# Minibinder edits against dehydrogenase/reductase SDR family member 6

The target was dehydrogenase/reductase SDR family member 6 from Ixodidae.

Target sequence: MLQASVTDGAIVNVSSRAANDCLTGFSVYSACKAAVVSFTRCMAAELAKRHIRCNAVLPGLTETPPVLRMGDQRRNALCATIPVGRLASTREIAQVVAFLCSPESSYVVGAAWVVAGGKQ

Starting binder: GKWAIFDNDYEAEDVLQEIKEFLKKNPDDKLLKLFKELHKLLAAFEQAVEPGEVSEDELEDFREKAEKLIEEIVKEFEKNGDSVVVAFS

The predicted pose of the binder on its target:
């Protein structure tokens, strides 16, 4: 007989530096990505047996206030670097985080998801 | 269950607001405080490690402090069931 559990917790680590990496380029994005991935994997491995899932989201360029204050030419140049041709909305990032917090992702443990419209 | 959202960067406020609307849970101030302490400890350790001169005693001290904080975090999760932490770094 399976024991029902109501103690399934979730931690989602989000790299805010990757979301704001419009001025610094690939090297800062790569360093932030590596640090978040390593921390997430260590926590996930230790906490899984305590019924706490730990995952990471590494967002790409997102329509945040600093980005929205840019001129159209600068924003268009940023969009041209993104395979889907546009920035993420804040809702698009929030939905991925919420999914990883929810029981619907119960088998997702130690993941590091780049959510960047195809930009690596 | 309950939530704690730790934000080190004011520029993420719009994303945080959207996440709060999806979660629809009550906040947990203790869980938030514990996570802030953990991140402070990690930042201090990263600063100490950067010169490459961390002794085995310093590493063991860090490990013991981190394990203690992690156990307190786990106990808070177990107390409240289905709790969620979102940490922006």
């Amino acid at each position: 007989m399976l024991q029902a559990s109501v103690t399934d917790g979730a931690i989602v680590n989000v790299s805010s530096r990757a979301a704001n990496d419009c001025l610094t380029g690939f090297s800062v994005y790569s360093a932030c990505k590596a640090a978040v991935v390593s921390f997430t994997r260590c926590m996930a491995a230790e906490l899984a047996k305590r019924h706490i899932r730990c995952n990471a989201v590494l967002p790409g360029l997102t329509e945040t206030p600093p980005v929205l204050r840019m001129g159209d030419q600068r924003r268009n140049a940023l969009c041209a670097t993104i395979p889907v041709g546009r920035l993420a909305s804040t809702r698009e990032i929030a939905q991925v985080v919420a999914f990883l917090c929810s029981p619907e992702s119960s088998y997702v443990v130690g993941a590091a998801w780049v959510v960047a419209g195809g930009k690596q | 269950g309950k939530w704690a959202i730790f934000d080190n960067d004011y520029e993420a406020e719009d994303v945080l607001q959207e996440i709060k609307e999806f979660l629809k849970k009550n906040p947990d101030d203790k869980l938030l405080k514990l996570f802030k302490e953990l991140h402070k400890l990690l930042a201090a350790f990263e600063q100490a490690v950067e010169p490459g001169e961390v002794s085995e005693d310093e590493l063991e001290d860090f490990r013991e402090k981190a394990e203690k904080l992690i156990e307190e975090i786990v106990k808070e999760f177990e107390k409240n069931g289905d709790s969620v932490v979102v940490a922006f770094s």

None of these binders was made or tested, and all structures and binding effects are computed predictions.

## Round 1: I5→P

Against the target, the I5→P variant was predicted to perform far worse than the template, here the starting binder. No reliable binding arrangement emerged. Binder I5 sat in a loop without lasting target contact, so the contacts do not explain the drop.

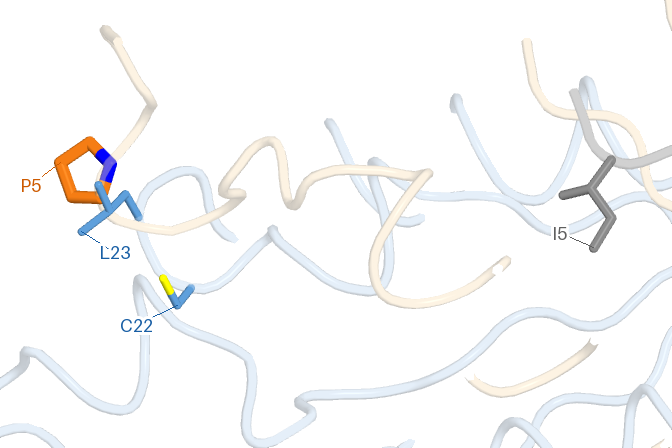
I5→P overlaid on the template's pose near target C22 and L23, with the old side chain gray, the new one orange and target residues blue. Here and below, any dashes link polar atoms that lie close in one sampled model; the discussion ignores those that don't recur across predictions.

## Round 2: F35→L

The complex bearing F35→L was predicted to be looser than the template's. In binder helix 2, F35 had rested on target I11, which the smaller leucine no longer reached consistently. New contacts from binder I70 and D82 apparently did not compensate, suggesting that position 35 needed a large side chain.

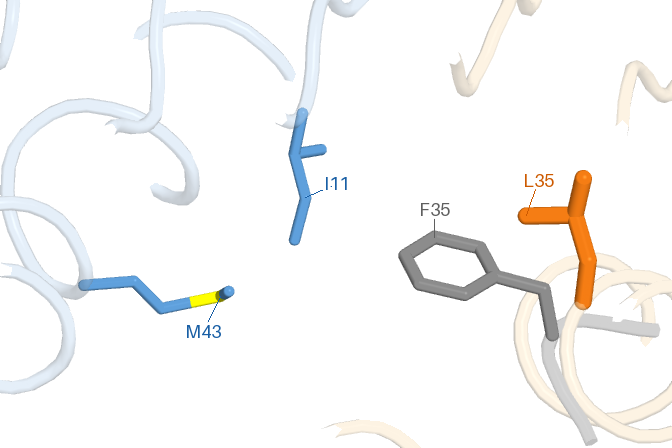
F35→L with target I11 and M43.

## Round 3: N8→E and S89→L

Our model suggested that N8→E with S89→L enhanced recognition of the target, and this variant became the template. Binder L89 kept serine's backbone hydrogen bond to target V14 and added side-chain packing on target N13. Position 8, in helix 1, stayed clear of the target. The leucine is the more visible explanation, but neither edit was tried alone.

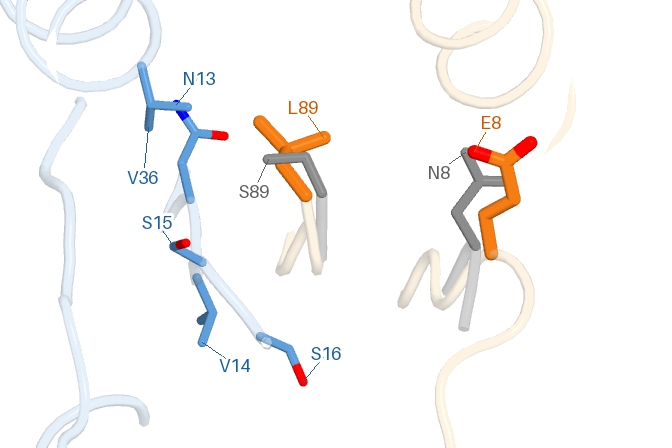
S89→L and N8→E with target N13, V14, S15, S16 and V36.

## Round 4: Y10→P and V84→P

The variant with Y10→P and V84→P was predicted to perform far worse than the template, and its placement was uncertain. Binder Y10, in helix 1, had touched target S16, while V84, in the binder's strand, had touched target C101. Proline lacks a backbone NH and can distort both helices and strands, so either edit could have been responsible.

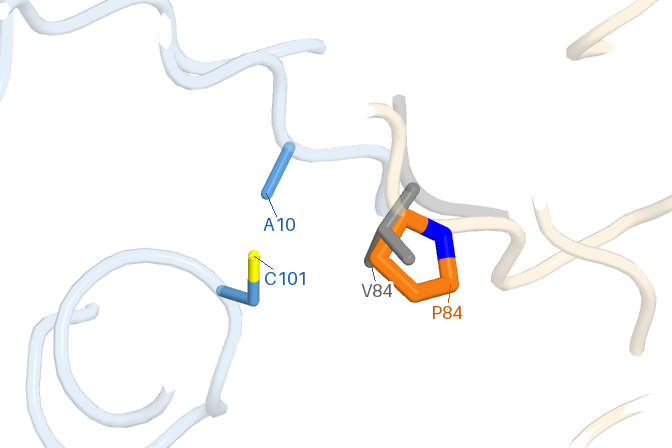
V84→P with target A10 and C101.

## Round 5: Y10→R

With Y10→R, the computed complex was much looser than the template's and had no dependable geometry. A flexible, charged side chain replaced the ring that had lain against target S16. Together with round 4, this suggested that the tyrosine helped seat binder helix 1.

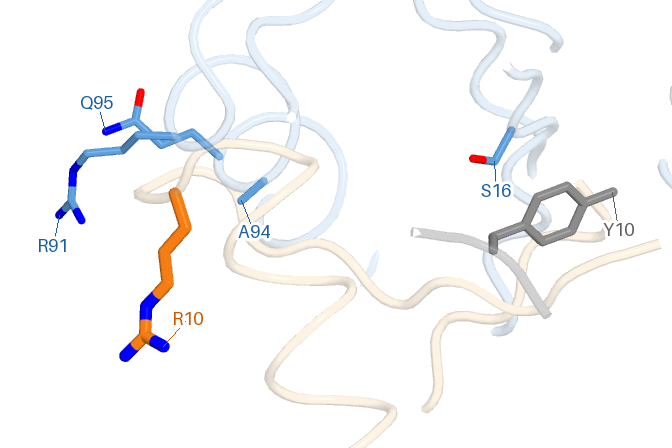
Y10→R overlaid on the template's pose, with target S16, R91, A94 and Q95.

## Round 6: L42→E, E50→Q, V84→I and A87→I

Modelling suggested that L42→E, E50→Q, V84→I and A87→I together hindered recognition. In binder helix 2, E42 still met target F39, and position 50 remained out of contact. In the strand, I84 still met target C101 and I87 kept its backbone bonds. Binder V15 lost target A94, and D82 lost its bond to target D8. A charge against an aromatic ring or extra bulk in the strand may have been the cost.

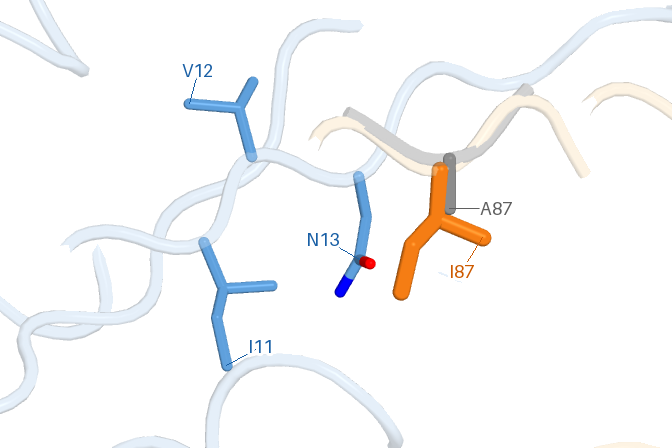
A87→I with target I11, V12 and N13.

## Round 7: I19→Y and L38→Y

The I19→Y and L38→Y variant fared far worse than the template in the prediction, with no trustworthy placement. Binder I19, in helix 1, had fitted against target A94 and V97, and L38, in helix 2, had grazed target F39. One or both tyrosines may have been too large or polar for these hydrophobic sites.

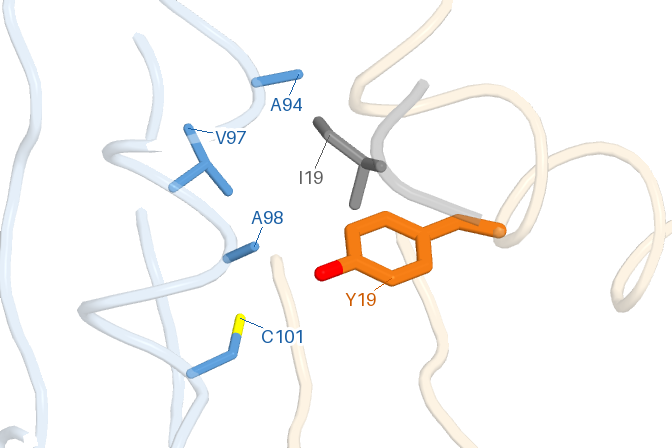
I19→Y overlaid on the template's pose, with target A94, V97, A98 and C101.

## Round 8: E18→Q, L42→M, E71→Y and F77→V

The complex bearing E18→Q, L42→M, E71→Y and F77→V was expected to be much looser than the template's, and its structure was uncertain. The edits removed the charges behind two salt bridges, binder E18 to target R91 and binder E71 to target R50. They also shrank F77, which had reached from binder helix 3 to target G9, A10, I11 and I52, and changed a partner of target F39. No single cause could be separated.

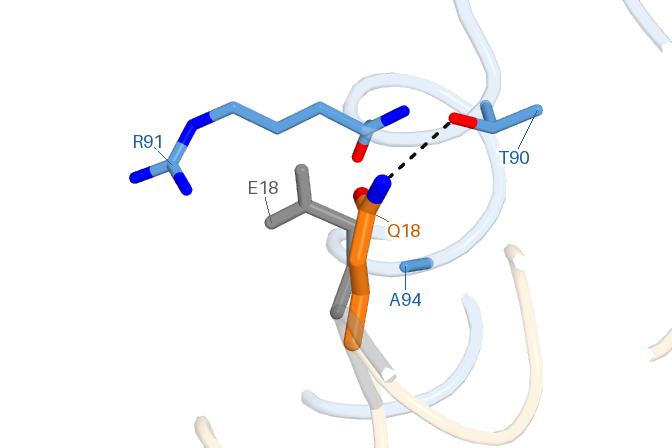
E18→Q with target T90, R91 and A94.

## Round 9: D82→G

Our model suggested that D82→G improved recognition, and it joined the template. In the loop before the binder's strand, D82 had hydrogen-bonded to the backbone of target D8. Glycine instead formed a backbone-to-backbone bond with target T7, and binder E11 gained packing and a hydrogen bond with target N20. Glycine's flexibility plausibly let the backbone pairing extend into the loop.

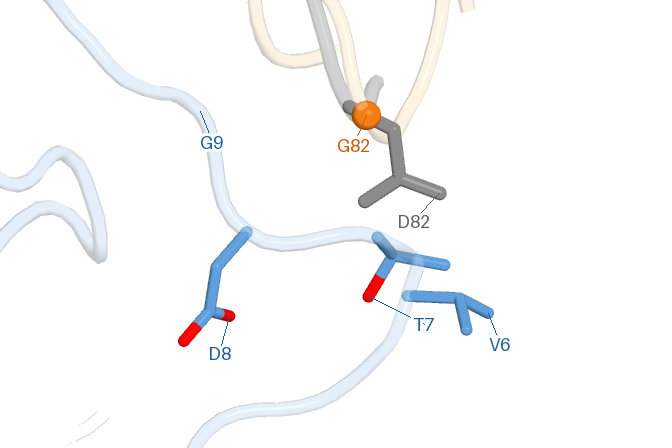
D82→G with target V6, T7, D8 and G9.

## Round 10: D7→Y, V15→I, F22→L and F35→W

The variant with D7→Y, V15→I, F22→L and F35→W was predicted to outperform the template and replaced it. The edited binder positions kept their target partners: T90 and I93 for I15; R91, A94, Q95 and A98 for L22; and I11 and M43 for W35. Loop residue Y7 made no lasting contact, and binder E11, H39 and F88 lost packing. A better hydrophobic fit is possible, but the contacts do not explain the gain.

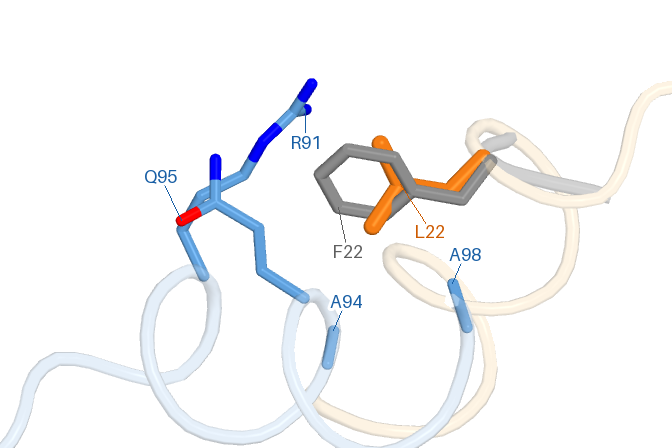
F22→L with target R91, A94, Q95 and A98.

## Round 11: E18→Q and E78→L

With E18→Q and E78→L, the predicted complex was far looser than the template's. The binder shifted and lost two salt bridges. Its Q18 only packed on target R91, having let go of T90 and A94, while L78 in helix 3 merely brushed target R50. Binder V74 and L89 also lost packing, though L38 gained some. Neutral side chains seemed poor partners for these arginines, although the two edits' effects could not be separated.

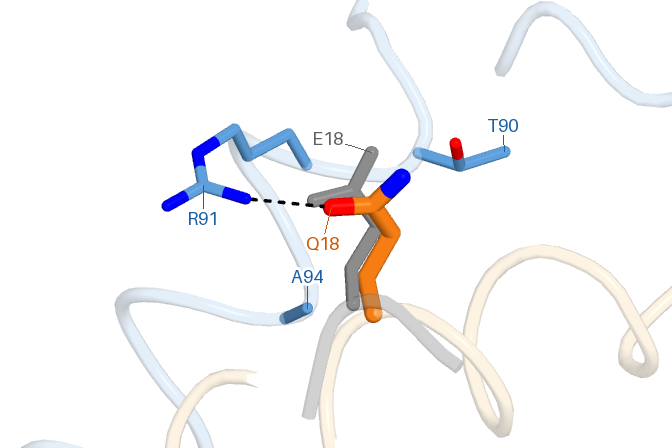
E18→Q with target T90, R91 and A94.

## Round 12: A87→L

Modelling suggested that A87→L strongly hindered recognition. The binder's backbone bonds from this position to target V12 and V14 survived, so lost contacts do not account for the result. Isoleucine here had also been part of a weaker prediction in round 6, hinting that there was little room beyond alanine's methyl group.

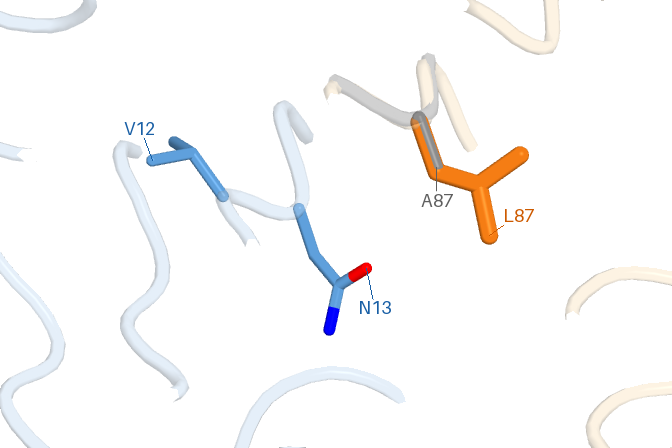
A87→L with target V12 and N13.

## Round 13: I5→P and H39→F

Against the target, the variant with I5→P and H39→F was predicted to do better than the template, and both edits were kept. Binder H39 in helix 2 had made no lasting contact, whereas phenylalanine packed on target V36 and F39, a natural hydrophobic match. The binder shifted: W35 gained packing and a hydrogen bond with target N13, E18 traded packing for a hydrogen bond with target T90, and D14 left target P65.

Binder P5 stayed out of contact. The new packing at position 39 is a plausible source of the gain, but H39→F was never tried alone. The contrast with round 1 suggested that proline's effect depended on the surrounding sequence.

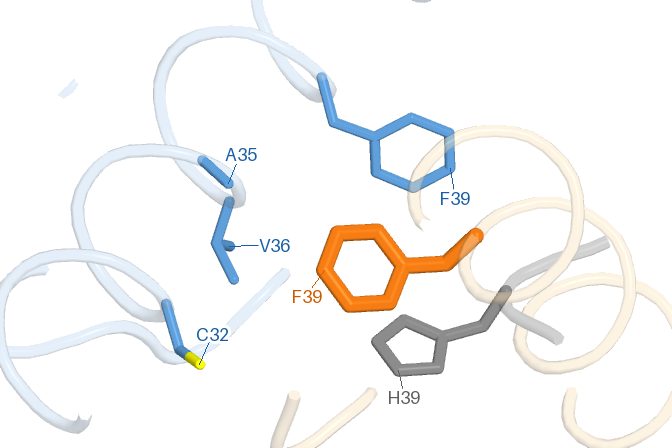
H39→F with target C32, A35, V36 and F39, the old binder overlaid on the new pose.

## Round 14: I70→L

The complex bearing I70→L was predicted to be about as tight as the template's, so the template stayed. This binder helix 3 position moved from target M43 to L47, a seemingly even hydrophobic exchange. Binder L38 also lost target M43, and E18 went back to packing on target T90.

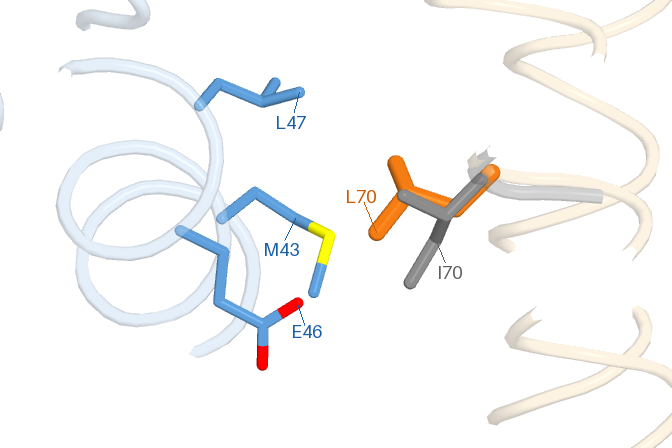
I70→L with target M43, E46 and L47.

## Round 15: D9→E

Our model suggested that D9→E left recognition essentially unchanged, and it was not kept. Neither acid made lasting target contact from binder helix 1. Binder E18 again swapped its hydrogen bond to target T90 for packing, at no apparent cost.

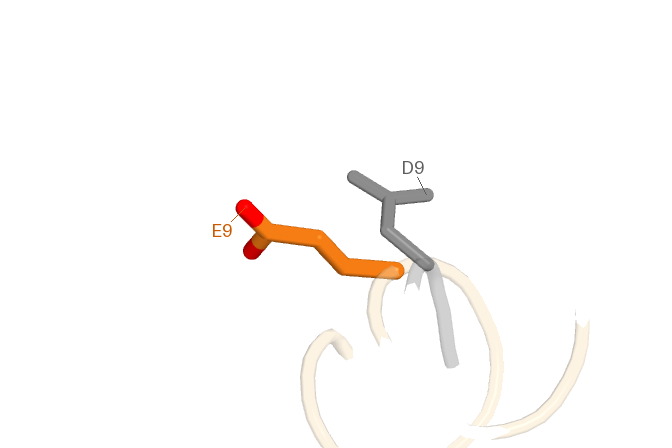
D9→E, with no target residue close enough to draw.

## Round 16: P5→A and E71→P

The P5→A and E71→P variant was predicted to perform far worse than the template. Binder position 71 lost its salt bridge to target R50, E18 lost its hydrogen bond to target T90, and position 5 remained out of contact. Proline may also have distorted helix 3, though a contribution from P5→A cannot be excluded.

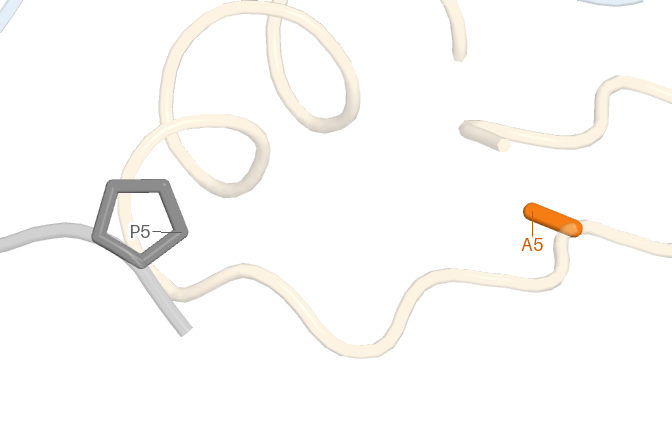
P5→A, the old binder overlaid on the new pose, with no target residue close enough to draw.

## Round 17: W3→F and D9→E

With W3→F and D9→E, the computed complex was about as tight as the template's, and neither edit was kept. Binder loop position 3 lost its faint contact with target G25 and F26, E9 just reached target T62, and E18 lost its hydrogen bond to target T90. These contacts appeared to matter little.

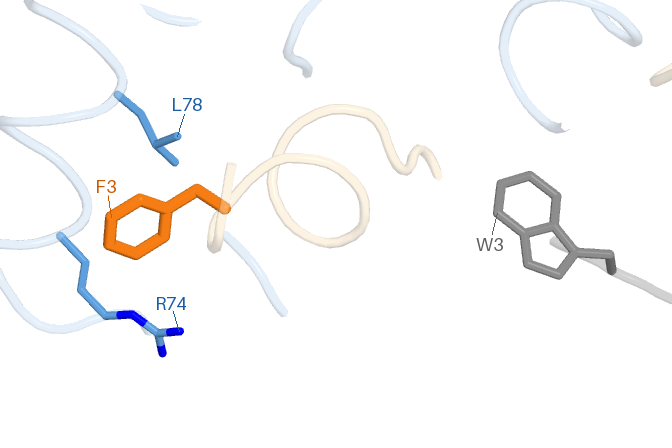
W3→F with target R74 and L78, the old binder overlaid on the new pose.

## Round 18: W35→T and F77→W

Modelling suggested that W35→T with F77→W severely hindered recognition, leaving no reliable binding arrangement. Binder W35 had spanned target I11, N13, F39, M43, L47 and C54, a surface threonine could hardly cover. Tryptophan at binder position 77 may also have crowded target G9, I11 and I52. Either edit could explain the result.

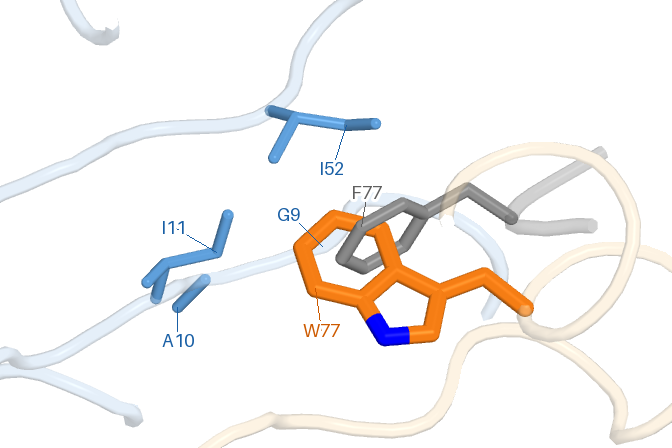
F77→W with target G9, A10, I11 and I52.

## Final design

The best design was the round 13 template, carrying I5→P, D7→Y, N8→E, V15→I, F22→L, F35→W, H39→F, D82→G and S89→L. It was predicted to bind far better than the starting binder, with a confidently modelled interface.

Final binder: GKWAPFYEDYEAEDILQEIKELLKKNPDDKLLKLWKELFKLLAAFEQAVEPGEVSEDELEDFREKAEKLIEEIVKEFEKNGGSVVVAFL

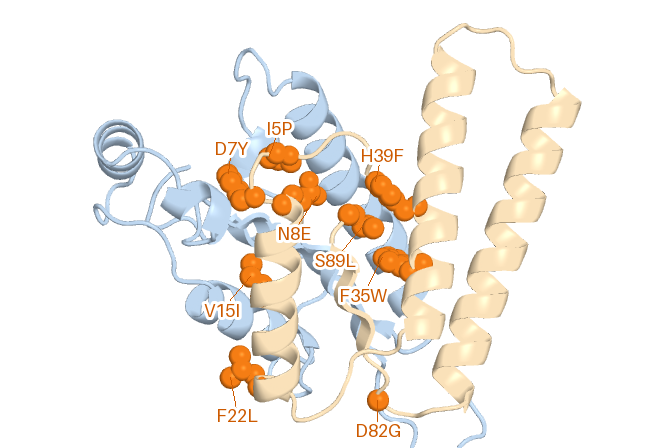
The final complex, with the target pale blue, the binder pale orange and side chains that differ from the start as orange spheres.

## What the target wants

The predictions favored a binder strand whose backbone, at S83, V85, A87 and L89, paired with target A10, V12 and V14. Glycine at binder position 82 extended that pairing to target T7, and position 87 did best as a small alanine.

Hydrophobic packing surrounded the strand. Binder I15, I19, L22 and L23 lined the target helix from T90 to C101. A large aromatic at binder position 35 covered target I11 and M43, with binder L38, F39, L42 and L89 around target F39, and binder F77 on target I11 and I52. The favored designs also kept tyrosine at binder position 10 and glutamates at 18, 71 and 78, facing target R91 and R50.

The predictions argued against shrinking binder position 35, enlarging 87 or putting arginine at 10. Evidence from combined edits also cautioned against neutralizing those glutamates, placing tyrosines at 19 and 38, and putting proline in the interface helices or strand.